# Minibinder mutations against a bacterial TfoX/Sxy family protein

Target sequence (possibly a single domain): MRVSSKFKGSRFKVSAQKAPSLVMNKKDESFKDFVLDQLRELDDIDARRMFGGFGLYRDETFFGIIHKDRVYFKIDDSTVGEYRKRRMRPFRPNAKQTLKSYYQVPLEVLEDTERLGEWAAQAISCQKKIRNSTRRNKL

Starting binder: EEEEEEERNIILFLIHLAIELYFAGDEEGFEEVLEFLEEFGVSDSFLRLLREILEEDGDPDEAFFRFMRRAQ

Predicted starting complex, target first:
């Protein structure tokens, strides 16, 4: 197996000199803690650090993303309507790319623990359905 | 310079996200993010290495660190 010289030499280099951005600013941790507190109606919620943000889990089920002070939940055809009514958009990790099955949670929902818990439970259900259908290919 | 740093940070985020989606069993999301990485110009060998590491035992954090170590 060969790694391309372009990959090794110029484009992809993790530098210790970027430690301040890798260490995360206090605002990033504060927002993550706020989101976890708002999810307190559900048991076993965890936020696991990713480079550039956090992944949201209930137990071992990944269901959401925290990135640049925004929260995104997994959706499917049965749940996406409420997001669209509130003019929420799918997650765009950059200006050119869209991860189509994760939508931004509107602030009014994020600030309402009961509604946030309901929407999170829906996202967890969406992800469990996908996990079940993928299992037969893996096992 | 700042644009190059931002692009590298996006790529690092996408690598981590792909790994998380793989372990979540979200195969469509995983392949979508691999396409995002390909659009940034990562090589076929980069993508093959990532897939090989994901077939090993471990959790997402272990897979990320193994990939970063081997991709250097």

All structures and outcomes here were computed, and none was confirmed by experiment.

## Helices 1 and 2 across the target surface

Against the target, the L12F/E32F mutant was predicted to perform far worse than the baseline, the starting design. Binder Leu12 had rested on target Phe12 and Phe51, and binder Glu32 on target Leu99 and Lys100. The mutant could not be placed reliably, so any crowding by the new rings remained a guess.

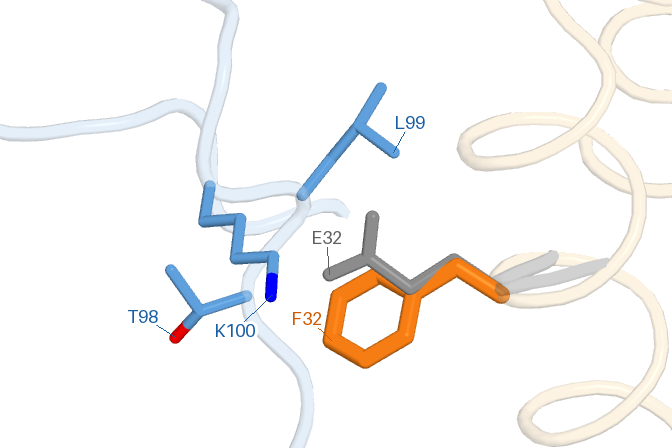
E32F laid onto the baseline pose, with the old side chain gray, the new one orange, and target Thr98, Leu99 and Lys100 blue. Only one of the repeated predictions is pictured each time, with dashes for its possible hydrogen bonds; the description keeps to bonds found in a majority of the models.

For L14Y/E52A/E55H, the prediction was a large loss in affinity. Binder Tyr14 kept the leucine's contact with target Pro93 and added hydrogen bonds to target Asn94 and Gln97, but the pose shifted, perhaps to accommodate the ring. The helix 3 mutations removed negative charge away from the interface and may also have contributed.

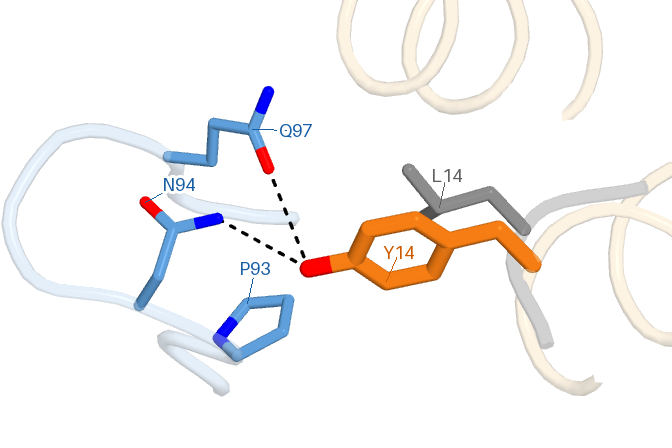
L14Y beside target Pro93, Asn94 and Gln97.

With L14R/E20H, predicted binding went sharply downward. Binder Arg14 hydrogen-bonded to target Gln97, and binder His20 kept the glutamate's contacts while reaching target Arg48. Despite gains elsewhere in the shifted pose, binder Phe36 lost target Pro93, Thr98 and its backbone hydrogen bond to Gln97. Both replacements for Leu14 were larger and more polar, suggesting a preference for a compact hydrophobic residue.

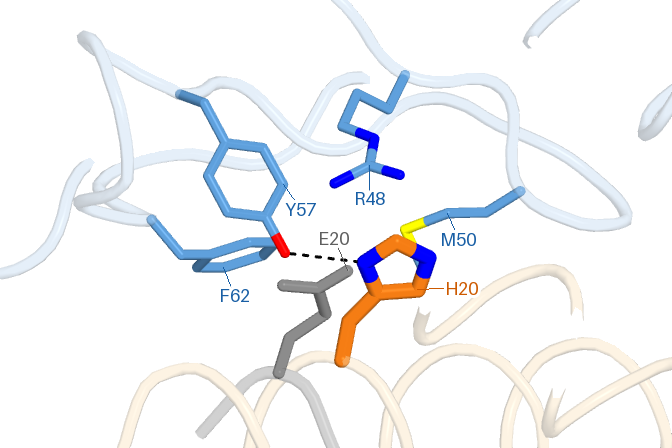
E20H among target Arg48, Met50, Tyr57 and Phe62.

The L12Y/F13L/E52I mutant was modelled to perform worse than the baseline. Binder Phe13 had nestled among target Met50, Phe51, Gly52, His67 and Phe91, whereas leucine reached only Phe51 and probably underfilled this pocket. As the binder moved, its Tyr12 lost target Phe12 and its Glu32 lost target Leu99. Binder position 52 stayed outside the interface.

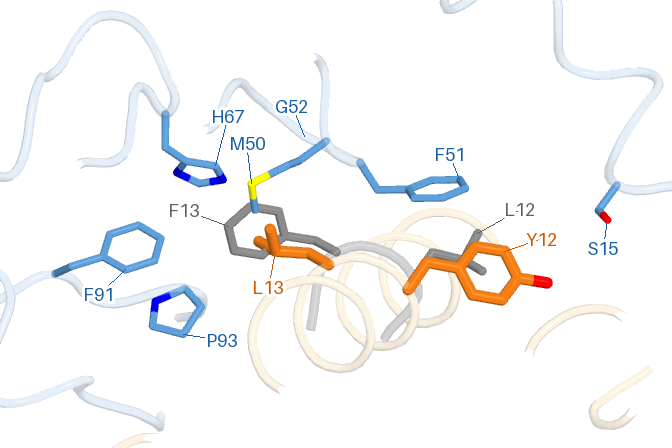
F13L and L12Y near target Met50, Phe51, His67 and Phe91.

E5P/S43T/F46P read as a loss in predicted affinity. Binder Phe46 had leaned on target Phe7 and binder Glu5 had grazed target Lys18, but none of the new residues held a contact in the altered pose. Both prolines fell in helices, which they may have distorted because proline cannot donate a backbone hydrogen bond.

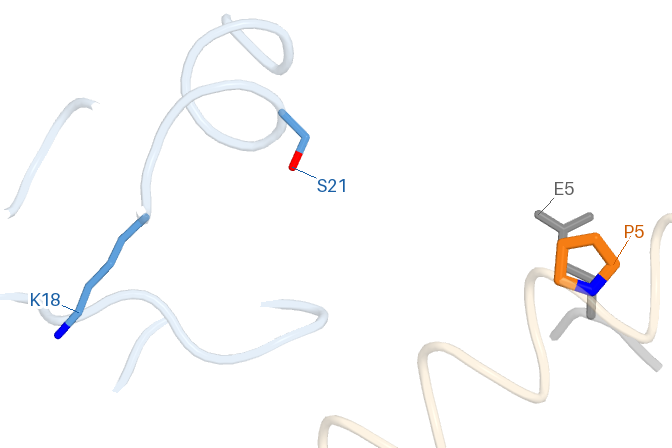
E5P near target Lys18 and Ser21.

## The Met50 strand and Pro93 loop of the target

L12E/E20L/F36M left predicted binding about level, and the baseline stood. Binder Met36 preserved the phenylalanine's contacts with target Pro93, Gln97, Thr98 and Leu99, as a flexible hydrophobic chain plausibly could. Binder Glu12 lost target Phe12, and binder Leu20 kept only target Met50. The pose shifted and brought binder His16 onto target Phe51, possibly compensating.

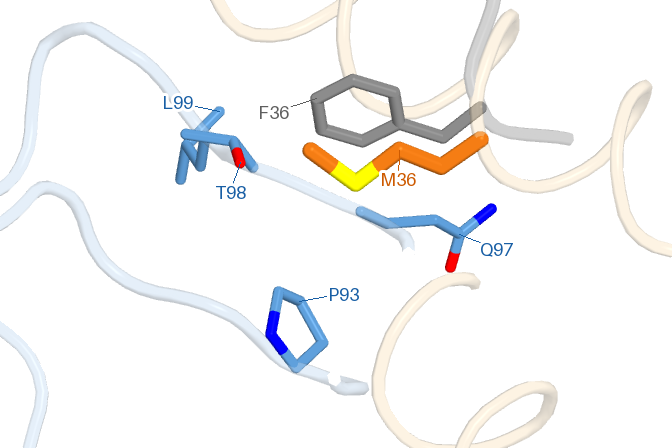
F36M against target Pro93, Gln97, Thr98 and Leu99.

The L12E/H16N/F36Q form was predicted to fare far worse than the baseline, and no dependable pose emerged. Since L12E had just been tolerated in other company, suspicion fell on the remaining mutations. Binder His16 had touched target Met50, binder Phe36 had covered the target's Pro93 loop, and smaller, polar amides may have been poor substitutes for those rings.

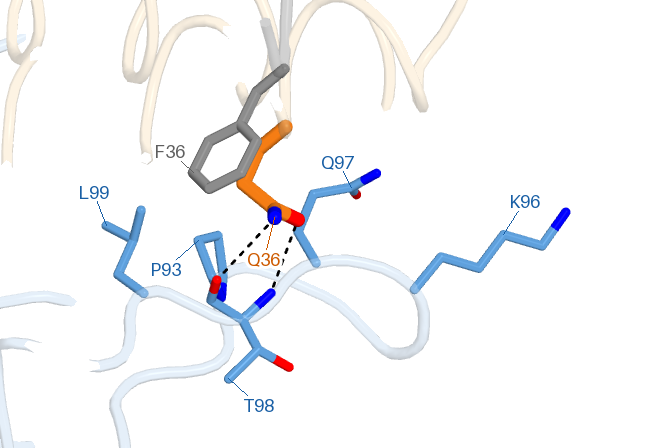
F36Q with target Pro93, Lys96, Gln97, Thr98 and Leu99.

For E5F/R8V/L17H, the expected result was a large loss in affinity. Binder Arg8 had hydrogen-bonded to the backbone of target Lys13, which a valine side chain cannot do, and histidine introduced polarity where binder Leu17 had met target Met50. With no trustworthy pose, neither explanation could be separated from an effect of E5F.

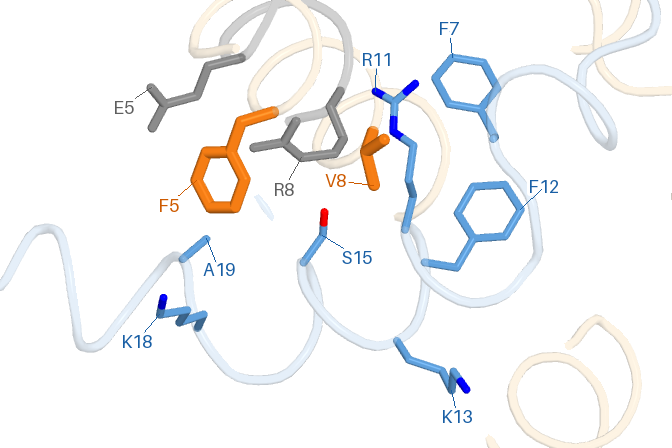
R8V and E5F near target Phe12, Lys13 and Lys18.

F13Y/R48W sent predicted binding downward. Binder Tyr13 touched the same target residues as phenylalanine, and binder position 48 made no lasting contact before or after. The pose moved, separating binder Glu32 from target Lys100. Burying a hydroxyl may have been costly, but the contacts gave no clear explanation.

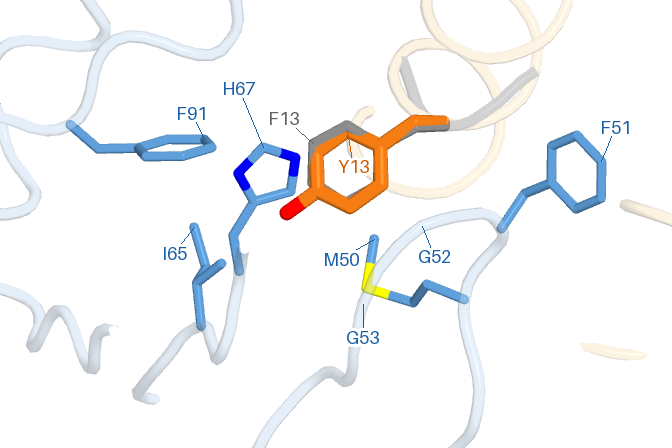
F13Y among target Met50, Phe51, His67 and Phe91, with the old binder laid onto the new pose.

Against the target, E20H/E32Q/S43T was predicted to perform better and became the baseline. Binder His20 kept the hydrogen bond to target Tyr57 and packed against that ring as well as target Met50 and Phe62, a setting that plausibly suited imidazole. In the adjusted pose, binder Gln32 hydrogen-bonded to the backbone of target Lys100, while binder Thr43 and Asp26 met target Lys6 and Gln127, respectively. E20H and S43T had each appeared in a losing mutant, and no single mutation could take the credit.

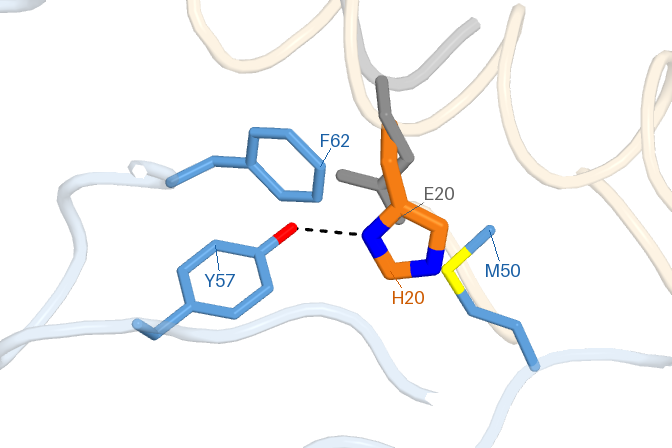
E20H against target Met50, Tyr57 and Phe62.

G25Y/E35D/F40I made no real difference to predicted affinity and was not kept. Binder Tyr25 lay against target Arg131 and binder Ile40 against target Gln97, where the old residues had only brushed the surface. Binder Asp35 held no contact. Closer packing at these edges apparently added little.

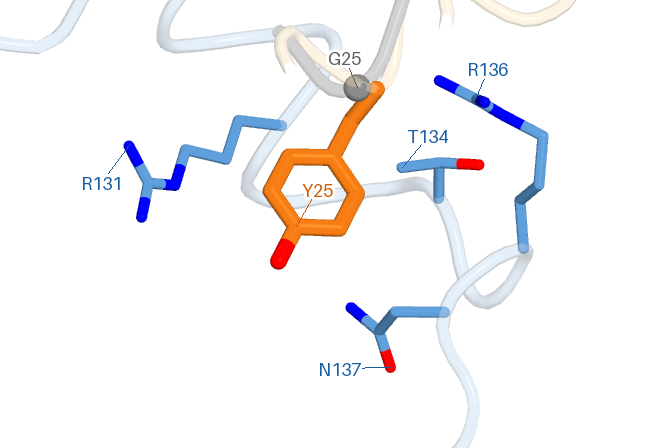
G25Y near target Arg131, Thr134, Arg136 and Asn137.

## Helix 1 beside target Phe51

With I11H/L12M/F67Y, computed binding moved downward. Binder Met12 touched target Phe51 as leucine had, and binder positions 11 and 67 had no persistent contact in either design. The pose shifted and binder Leu17 gained target Phe62, so the contacts did not account for the loss.

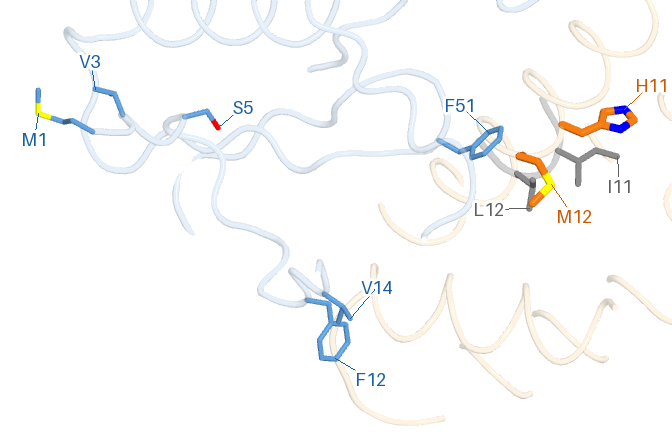
L12M and I11H near target Phe12, Val14 and Phe51.

The N9V/F13T/E27A mutant was predicted to bind less well than the baseline. Binder Thr13 touched only target Phe51, giving up Met50, Gly52, His67 and Phe91. Binder Val9 stayed on target Phe51, and binder Ala27 skimmed target Thr134. New helix 1 contacts in the shifted pose did not make up the difference, again suggesting that the pocket needed a large ring.

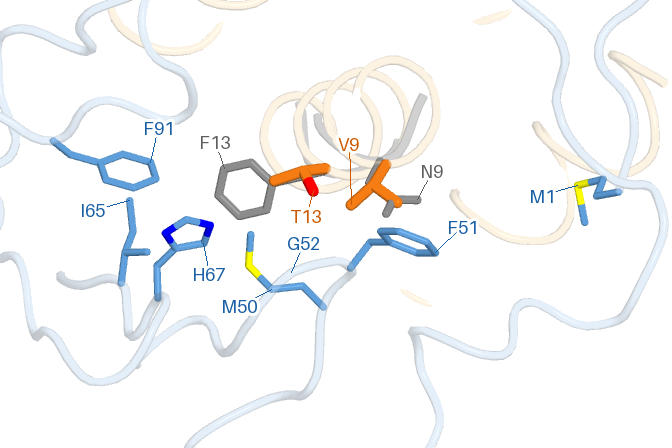
F13T and N9V with target Met50, Phe51, His67 and Phe91.

For L12F/L47M, the prediction was essentially unchanged affinity, and the baseline remained. Although the pose moved, binder Phe12 sat on target Phe51 as leucine had, and binder Met47 stayed off the target. This tolerance hinted that E32F had been the trouble in L12F/E32F, though the baselines differed.

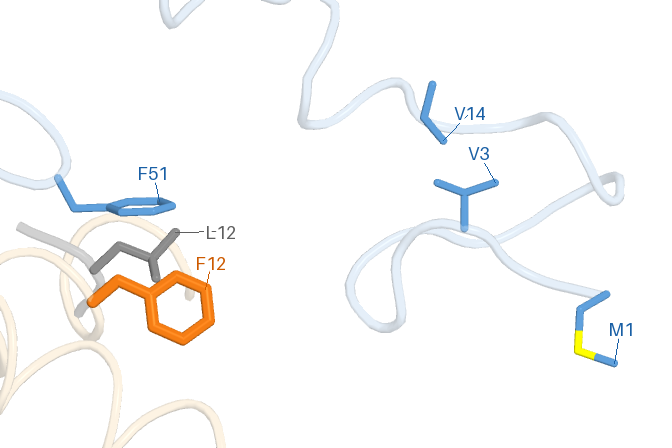
L12F beside target Val14 and Phe51.

## The target's Phe12 and Tyr102 patches

G29A/F46Q moved predicted binding upward, and both mutations were carried forward. Binder position 46 traded packing with target Phe7 for a glutamine hydrogen bond to the backbone of target Phe12. Binder Ala29 only grazed target Leu99, Ser101 and Tyr102, but may have steadied helix 2, since alanine favors helices more than glycine does. The binder resettled, bringing its Ile11, Leu12 and Phe13 onto target Phe12, Pro20 and Ile65, respectively, while giving up hydrogen bonds to target Gln97.

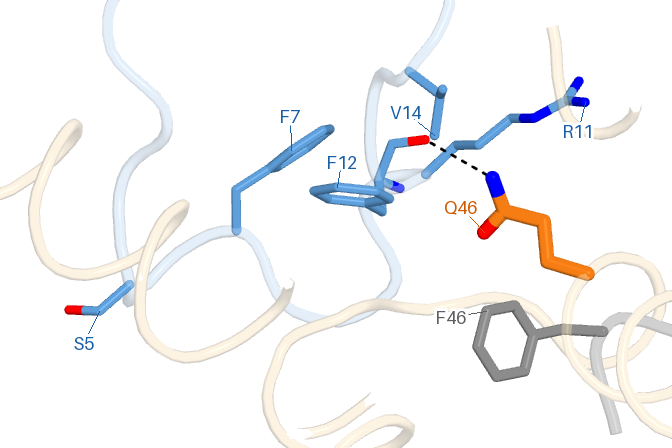
F46Q near target Phe7, Arg11 and Phe12.

The A29R/F40Y/Q72M form was modelled to perform far worse than the baseline. Binder Arg29 reached target Leu99 and Lys100 but put positive charge near target Lys74, a likely repulsion, and binder Asp26 lost its hydrogen bonds to target Tyr102 and Gln127. Binder Tyr40 exchanged packing against target Pro93 and Asn94 for a hydrogen bond to Asn94, and binder Met72 lost target Ser15. New backbone hydrogen bonds elsewhere did not rescue the mutant.

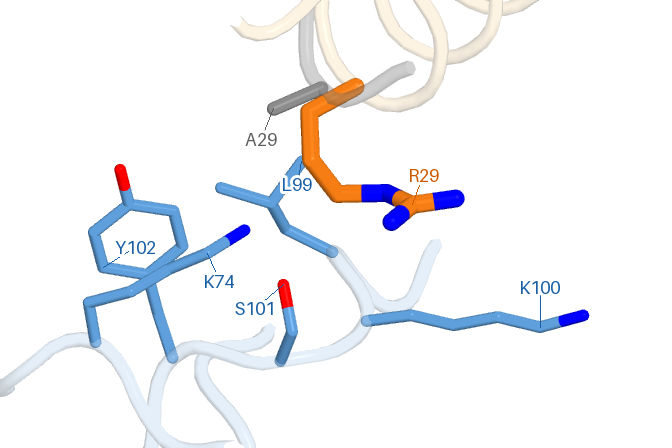
A29R among target Lys74, Leu99, Lys100 and Tyr102.

E7R/I10L/D57S read as a gain in predicted affinity and became the baseline. Binder Leu10 settled on target Pro93, which isoleucine had scarcely reached, perhaps because leucine branches farther from the backbone. Binder Arg7 brushed target Ser10, Arg11 and Phe12, and binder Ser57 stayed clear. Elsewhere, binder Ile15 gained target Phe12 and the backbone of binder Glu35 bonded to target Gln97, while binder Gln46 lost its hydrogen bond. The individual contributions were unresolved.

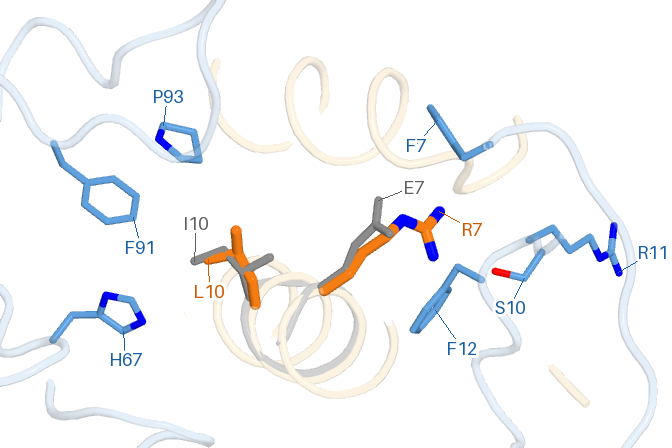
E7R and I10L with target Ser10, Arg11, Phe12 and Pro93.

With E4H/L12W/F67L, predicted binding stayed about where it was, and the mutant was set aside. Binder Trp12 spread beyond target Phe51 to Phe12, Ala19 and Pro20, but binder Leu67 lost target Val14, and binder His4 made no contact. The shifted pose also cost binder His16 its hydrogen bond to the backbone of target Phe51. Gains and losses may have cancelled.

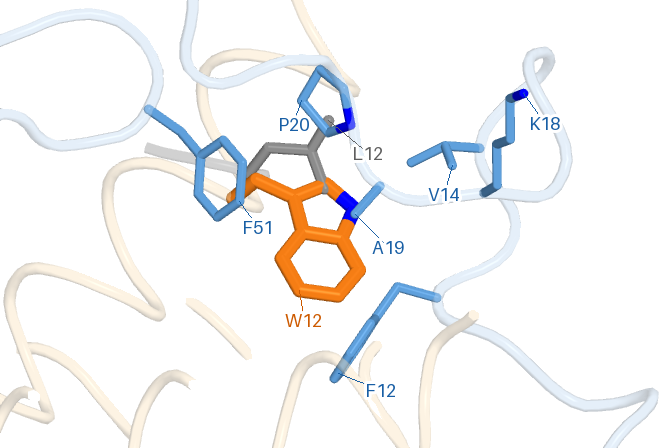
L12W among target Phe12, Ala19, Pro20 and Phe51.

Against the target, I11V/L21Y/E27N was predicted to do far worse than the baseline. Binder Val11 retained target Phe12, binder Asn27 still skimmed target Thr134, and binder Tyr21 added target Leu99 to Phe62 and Tyr102. Binder Leu14 and Ala24 lost target Phe91 and Phe62, respectively, so the tyrosine may have crowded helix 1. Other contacts formed, however, and the size of the drop was not well explained.

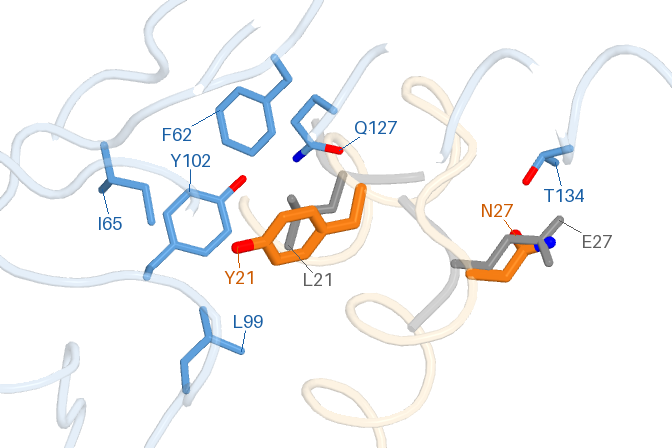
L21Y and E27N near target Phe62, Leu99, Tyr102 and Thr134.

## The whole interface

The best design carried E7R/I10L/E20H/G29A/E32Q/S43T/F46Q/D57S. It was predicted to bind far better than the start, with a confidently modelled interface.

Final binder: EEEEEERRNLILFLIHLAIHLYFAGDEEAFEQVLEFLEEFGVTDSQLRLLREILEESGDPDEAFFRFMRRAQ

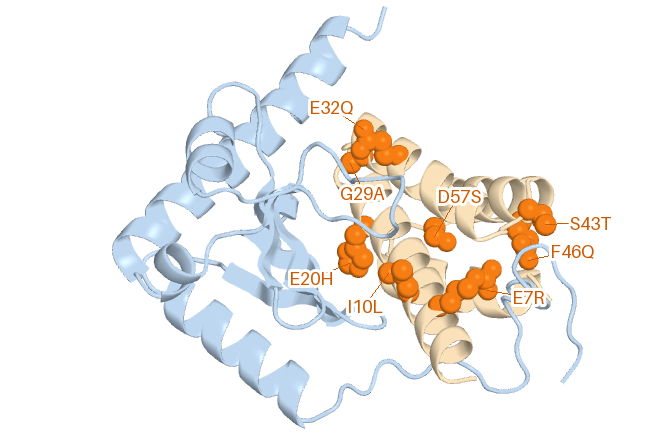
The final complex, with the target pale blue, the binder pale orange and side chains that differ from the start as orange spheres.

The predictions favored a hydrophobic face on binder helix 1, centered on Phe13 in the pocket lined by target Met50, Phe51, Ile65, His67 and Phe91. Binder leucines 10, 14, 17 and 21 covered the surface from target Pro93 to Phe62 and Tyr102, binder Ile11 and Ile15 held target Phe12, and binder His16 and His20 combined packing with hydrogen bonds. On helix 2, they favored a large hydrophobic residue at position 36 against the target's Pro93 loop, with Gln32 beside target Lys100 and a small residue at 29. Binder Asp26 supplied an acidic partner for target Lys74, and hydrophobic residues on helix 4 covered target Val14, Pro20 and Leu22. Binder position 12 accepted varied side chains in some combinations, without clear benefit.

Because the mutations came in groups, the cautions are inferences. The predictions favored designs that avoided shrinking or hydroxylating binder Phe13, putting larger, more polar residues at 14 or 21, placing positive charge beside target Lys74, or introducing prolines into helices. They generally preferred an intact hydrophobic fit to extra contacts that disturbed it.